# Reading the interface between a minibinder and an ester cyclase

The starting design is a 63-residue minibinder with two helices joined by a loop, and it has no well-defined position on its target, an ester cyclase from a Chloroflexota bacterium. All structures and binding effects here are computed rather than measured, so experiments could tell a different story.

Target sequence: MIDATVDDELTTVEANIRAVRRFWQAFNDHNLDVWDEVCSESFVNHDPGLPTPDADLPTVKHTIGMLINAFPDIQSSEDDLVADGDAVVVRRTMRGCHRNEFMGIQPTGAVATFTRIWLARLSGGKLREQWVGFDALGLLRQIGGMRTSE

Starting binder: SLSVEQLEFFIGFYKEQVEEAEEEIENNDDDDEELQEFAKNLLPVYKKALKIYEEELKKRKSQ

Each mutant is made from the best design so far and compared with it. Replacements are always in the binder.

## The first helix and the target's strands

The first mutant changes glutamine 6 to methionine, phenylalanine 9 to leucine and tyrosine 14 to tryptophan, and it performs about the same as the start in silico. All three sit in the first helix, where they remove a polar amide, trim one aromatic side chain and enlarge another. Neither design can be placed reliably on the target, so there are no contacts to compare, and the starting design stays.

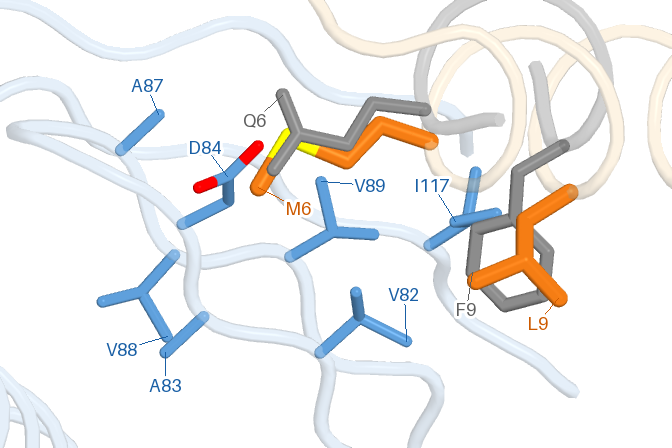
Glutamine 6 to methionine and phenylalanine 9 to leucine, with old side chains in gray, new ones in orange, and target residues including Val82, Asp84 and Val89 in blue. Here and below, any dashes link polar atoms that lie close in one sampled model; the description keeps to bonds found in a majority of the models.

Combining phenylalanine 9 to leucine and tyrosine 14 to tryptophan with glutamine 17 to methionine gives a mutant that is predicted to bind better. The first helix now has a defined place along the target's strands. Binder Leu9 rests against target Asp80 and Val89, binder Trp14 covers target Ile117 and Gly133, and binder Met17 meets target Asp135.

Glycine has no side chain, so it plausibly leaves room for a broad tryptophan ring. Still, the difference from the previous mutant could come from keeping binder Gln6 as easily as from adding Met17. All three replacements are carried forward.

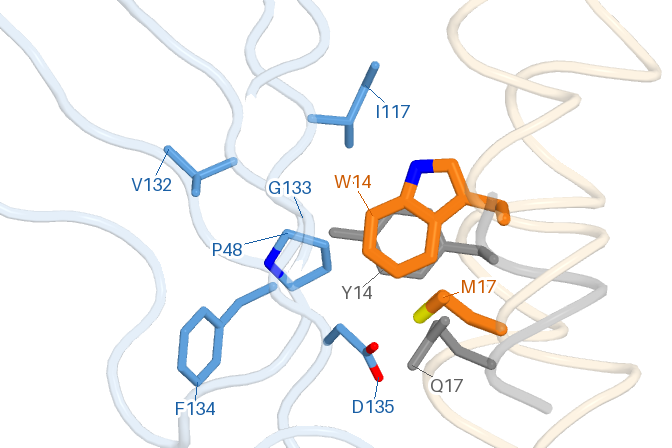
Tyrosine 14 to tryptophan and glutamine 17 to methionine, beside target Ile117, Gly133 and Asp135.

With leucine 9 to arginine, methionine 17 to lysine, glutamate 20 to valine and tyrosine 53 to isoleucine, the next mutant underperforms badly in silico. It no longer settles into a reliable pose. Two hydrophobic contact residues have become charged, and valine cannot make the salt bridge that binder Glu20 forms with target Arg141. Binder Tyr53, in the second helix, only grazes target Trp131 and seems a less likely cause, though no replacement is isolated.

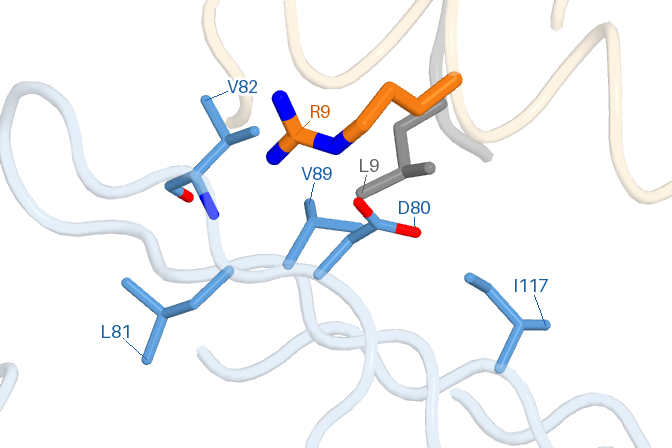
Leucine 9 to arginine, with the mutant laid onto the earlier design's pose near target Asp80, Val82 and Val89.

## Around the binder's loop and along both helices

Changing glutamate 5 to arginine, aspartate 30 to glycine, glutamate 34 to aspartate and leucine 35 to tyrosine makes predicted binding worse. Binder position 5 keeps its contact with target Val82, loop position 30 has no lasting contact either way, and position 34 loses a faint touch on target Met146.

The larger change is at binder Leu35, which nestles among target Leu137, Arg141, Met146 and Arg147. Tyrosine gains hydrogen bonds to the backbone of target Leu140 and Arg141 but gives up Leu137 and Met146. One reading is that the new bonds do not repay the lost hydrophobic fit.

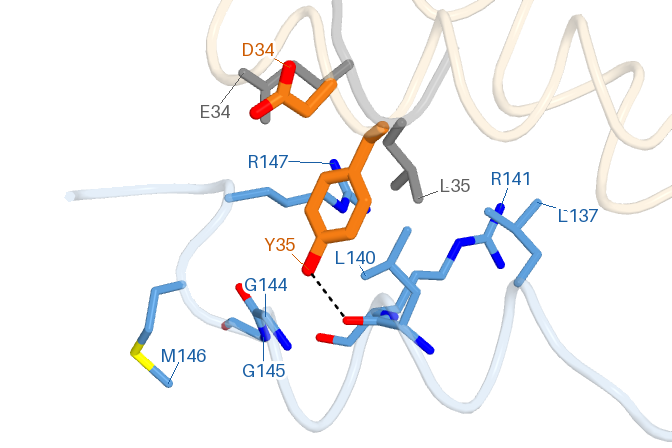
Leucine 35 to tyrosine and glutamate 34 to aspartate, near target Leu137, Leu140, Arg141 and Met146.

On its own, leucine 9 to tyrosine is predicted to bind far worse. Leucine lies against target Asp80 and Val89, whereas with tyrosine the whole binder lacks a dependable placement. The site probably suits a compact aliphatic side chain better than a large ring or a polar tip. That fits the designs with phenylalanine or arginine here, which also lack a clear pose.

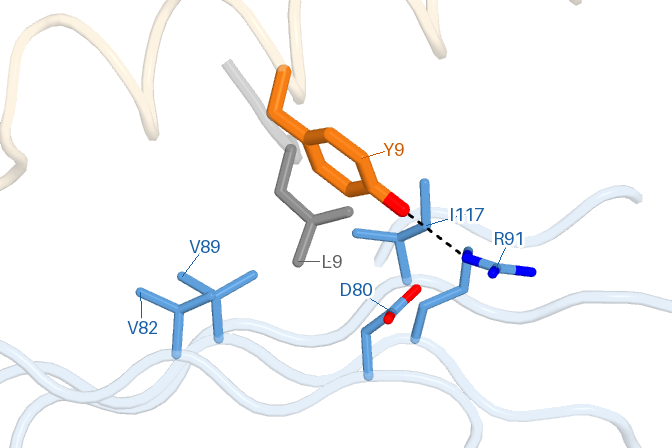
Leucine 9 to tyrosine, with target Asp80, Val82, Val89 and Arg91.

Another mutant takes glutamine 6 to tyrosine, phenylalanine 13 to methionine, glutamate 20 to aspartate and phenylalanine 38 to isoleucine, and it underperforms in silico. Binder Gln6 hydrogen-bonds to the backbone of target Val82, Asp84 and Ala87, while tyrosine simply leans on target Val89 and Ile117. Binder Phe13 spreads across target Thr115, Arg116, Ile117, Gly133 and Phe134, but methionine finds no lasting partner.

Binder Asp20 keeps the salt bridge to target Arg141, and position 38 keeps target Leu140 while trading Ala136 and Leu137 for Ile105. The whole binder shifts, picking up some contacts elsewhere but losing those of its Leu2, Ser3 and Glu5. This suggests that the glutamine and the aromatic rings help hold it in register.

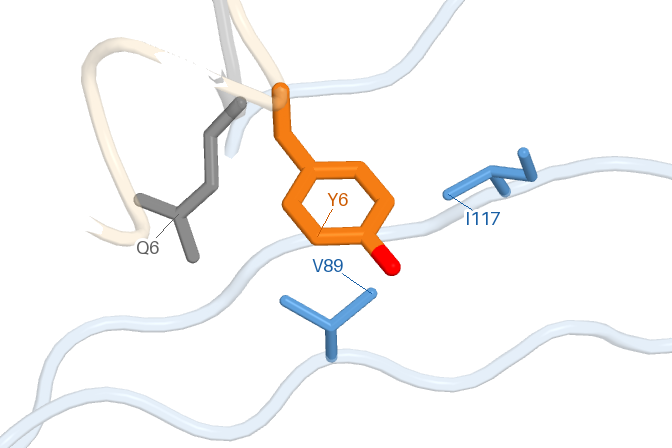
Glutamine 6 to tyrosine beside target Val89 and Ile117, with the old binder laid onto the new pose.

## Charged residues around the site

Alanine 49 to lysine, a lone replacement in the second helix, outperforms the best design so far by a wide margin in silico. Alanine only brushes target Pro48, but the long, positive lysine reaches target Asp47 and forms a salt bridge. Another appears between binder Glu16 and target Arg91. The lysine probably gives this stretch of helix an attachment it lacked, and it is carried forward.

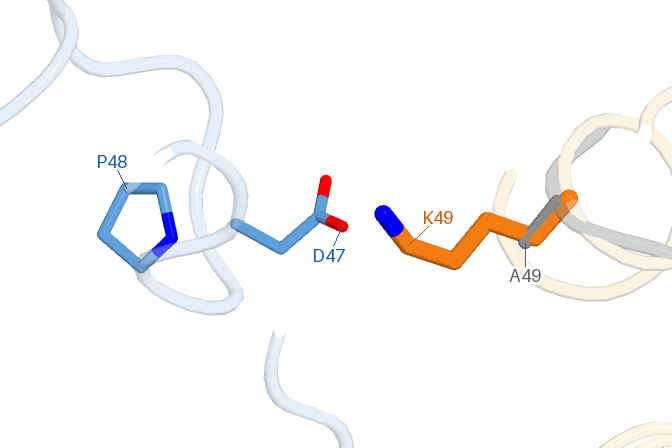
Alanine 49 to lysine, next to target Asp47 and Pro48.

Glutamate 24 to glutamine leaves predicted binding essentially unchanged. Both side chains, late in the first helix, touch target Leu137, and the salt bridge to target Arg141 becomes a hydrogen bond. A neutral polar partner apparently serves about as well as a charged one here. The binder keeps Glu24.

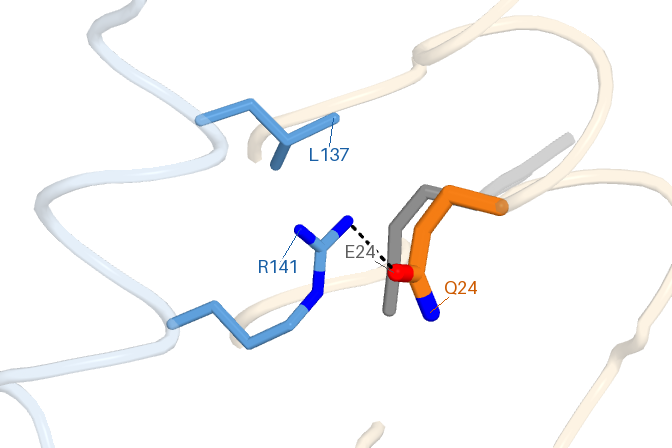
Glutamate 24 to glutamine, with target Leu137 and Arg141.

When glutamate 24 to glutamine comes with glutamate 5 to phenylalanine and methionine 17 to tyrosine, the mutant is predicted to bind far worse. No clear pose remains. Since the glutamine is tolerated alone, suspicion falls on the new aromatic rings. They may fit poorly where binder Glu5 meets target Val82 and binder Met17 meets target Asp135, but their effects cannot be separated.

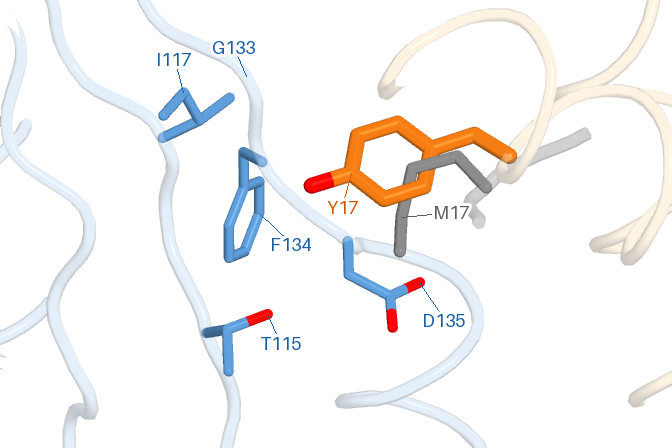
Methionine 17 to tyrosine, near target Gly133, Phe134 and Asp135.

Lengthening aspartate 30 to glutamate makes no appreciable difference in silico. This loop position keeps its negative charge and has no persistent contact with the target in either form, which probably explains the tie. The replacement is not kept.

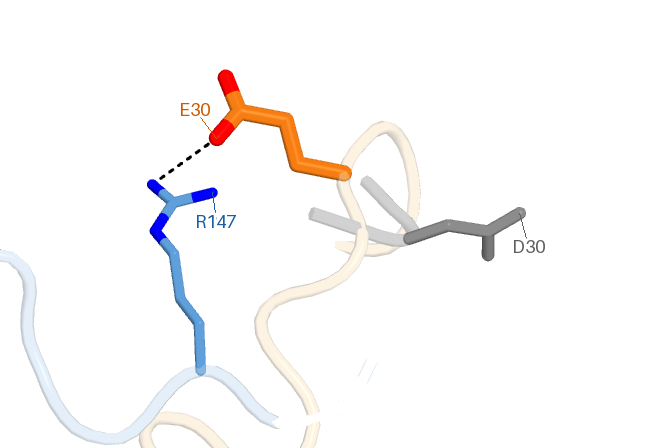
Aspartate 30 to glutamate, shown with target Arg147.

Serine 3 to alanine, glutamine 6 to histidine, glutamate 16 to tyrosine and glutamate 24 to arginine together underperform severely in silico. The binder's placement becomes uncertain, with polar contacts altered all along the first helix. In the best design so far, binder Ser3 touches target Asp84, binder Gln6 bonds to the target backbone, and binder Glu16 and Glu24 pair with target Arg91 and Arg141. Arginine at position 24 would also face a like charge, a harsher change than the tolerated glutamine. Any of these could contribute.

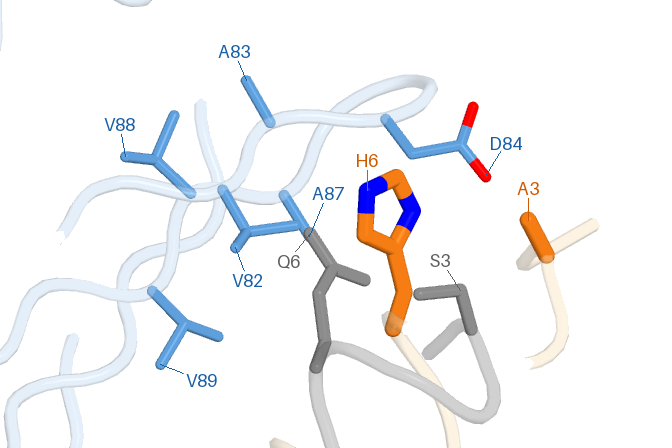
Glutamine 6 to histidine and serine 3 to alanine, beside target Val82, Asp84 and Ala87.

## Hydrophobic patches and their edges

A mutant carrying phenylalanine 10 to methionine, glutamate 33 to lysine, glutamate 34 to glycine and isoleucine 52 to asparagine is predicted to bind better. Binder Met10 sits against target Val89, Ile117 and Leu119, just as phenylalanine does. The other three positions, all in the second helix, make no lasting target contact before or after, and binder Gln6 loses its hydrogen bond to the backbone of target Asp84.

The contacts do not explain the gain. Flexible methionine may fit the patch more comfortably, but it is not tested alone. All four replacements are carried forward.

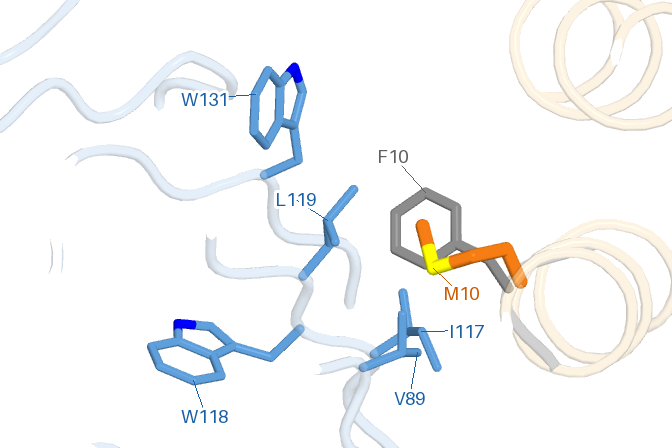
Phenylalanine 10 to methionine, among target Val89, Ile117, Leu119 and Trp131.

Predicted binding is worse after changing glutamate 16 to aspartate, glutamate 20 to asparagine and leucine 35 to lysine. In the best design so far, binder Glu16 and Glu20 no longer hold their earlier salt bridges. Position 16 stays out of contact, and asparagine at 20 removes a like charge near target Asp135 while making only glancing contacts.

Binder Leu35, however, lies among target Leu137, Leu140, Arg141 and Met146, and lysine retains only Leu140. Lost hydrophobic packing is the likeliest cause, as with tyrosine at this position.

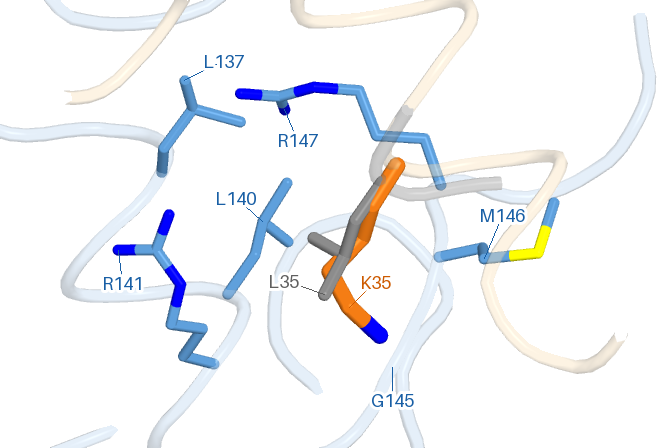
Leucine 35 to lysine, near target Leu137, Leu140, Arg141 and Met146.

Reverting methionine 17 to glutamine performs on a par with the best design so far in silico. Either side chain rests against target Asp135, and the binder keeps Met17. Methionine seems dispensable at this stage, which hints that the early gain owes more to binder Leu9 and Trp14 with Gln6 left in place.

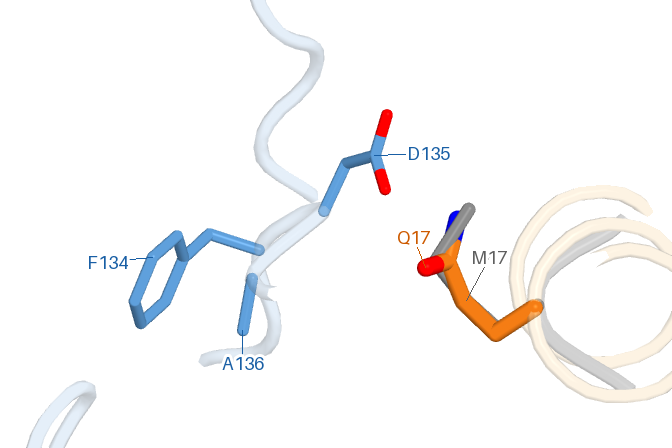
Methionine 17 to glutamine, beside target Phe134, Asp135 and Ala136.

Leucine 42 to isoleucine is predicted to bind about equally well. Leucine, in the second helix, only skims target Leu137, and isoleucine makes no consistent contact. So marginal an interaction probably costs little to lose, and the binder retains Leu42.

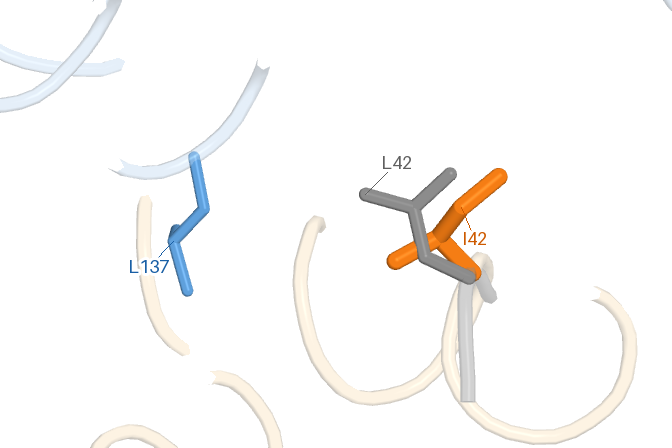
Leucine 42 to isoleucine, shown with target Leu137.

Replacing glutamate 5 to aspartate, glutamine 6 to leucine, aspartate 31 to glutamate and lysine 49 to leucine gives a mutant that underperforms heavily in silico. Binder Asp5 hardly reaches target Val82. Binder Leu6 still touches target Val82 and Val89, but its side chain cannot hydrogen-bond, and binder Leu49 lies against target Pro48 with no salt bridge to Asp47.

There are new contacts too: binder Glu31 forms a backbone-to-backbone hydrogen bond with target Thr148, and binder Trp14, Val45 and Tyr46 meet target Gly49. These apparently cannot make up for the specific polar interactions lost at binder positions 6 and 49.

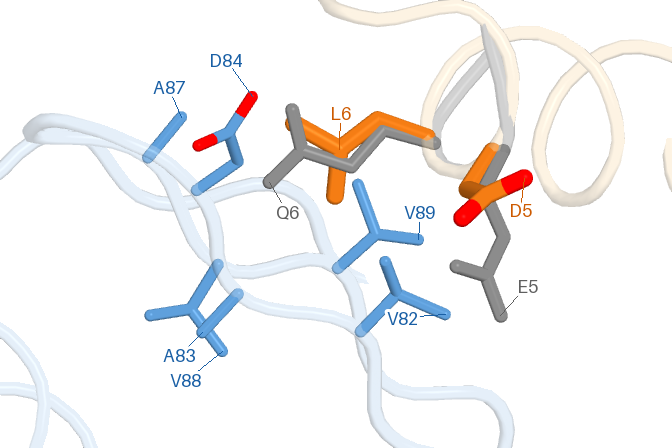
Glutamine 6 to leucine and glutamate 5 to aspartate, near target Val82, Asp84, Ala87 and Val89.

## The interface as a whole

The best design overall is the mutant that introduces binder Met10, and it is predicted to bind far better than the start, with a confidently modelled interface. It differs from the start at Leu9, Met10, Trp14, Met17, Lys33, Gly34, Lys49 and Asn52.

Final binder: SLSVEQLELMIGFWKEMVEEAEEEIENNDDDDKGLQEFAKNLLPVYKKKLKNYEEELKKRKSQ

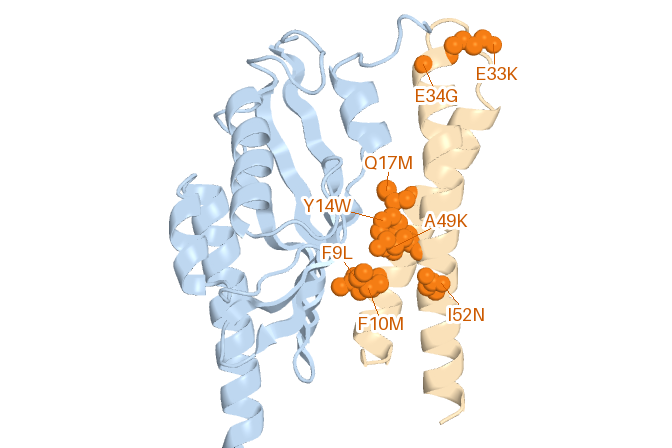
The whole final complex, with the target in pale blue, the binder in pale orange and the side chains that differ from the start as orange spheres.

The predictions favor a hydrophobic face on the binder's first helix, laid across the target's strands. That means a compact leucine at 9, methionine at 10, and aromatic rings at 13 and 14 over target Ile117 and Gly133. On the second helix, binder Leu35, Phe38 and Ala39 cover the target helix around Leu137 and Leu140.

They also favor well-placed polar groups around that core. The clearest case is binder Lys49 pairing with target Asp47. Binder Gln6 bonds to the backbone of target Val82 and Ala87, and no mutant that replaces it comes out ahead, although it is never changed alone. Binder position 24 accepts glutamate or glutamine opposite target Arg141, position 17 accepts methionine or glutamine, and positions 30 and 42 tolerate conservative replacements.

The predictions argue most directly against tyrosine at binder position 9. With less certainty, because the replacements come in groups, they disfavor positive charges at 9, 17 and 24, aromatic rings at 5 and 17, tyrosine or lysine at 35, and trading the polar interactions at 6 and 49 for hydrophobic contact.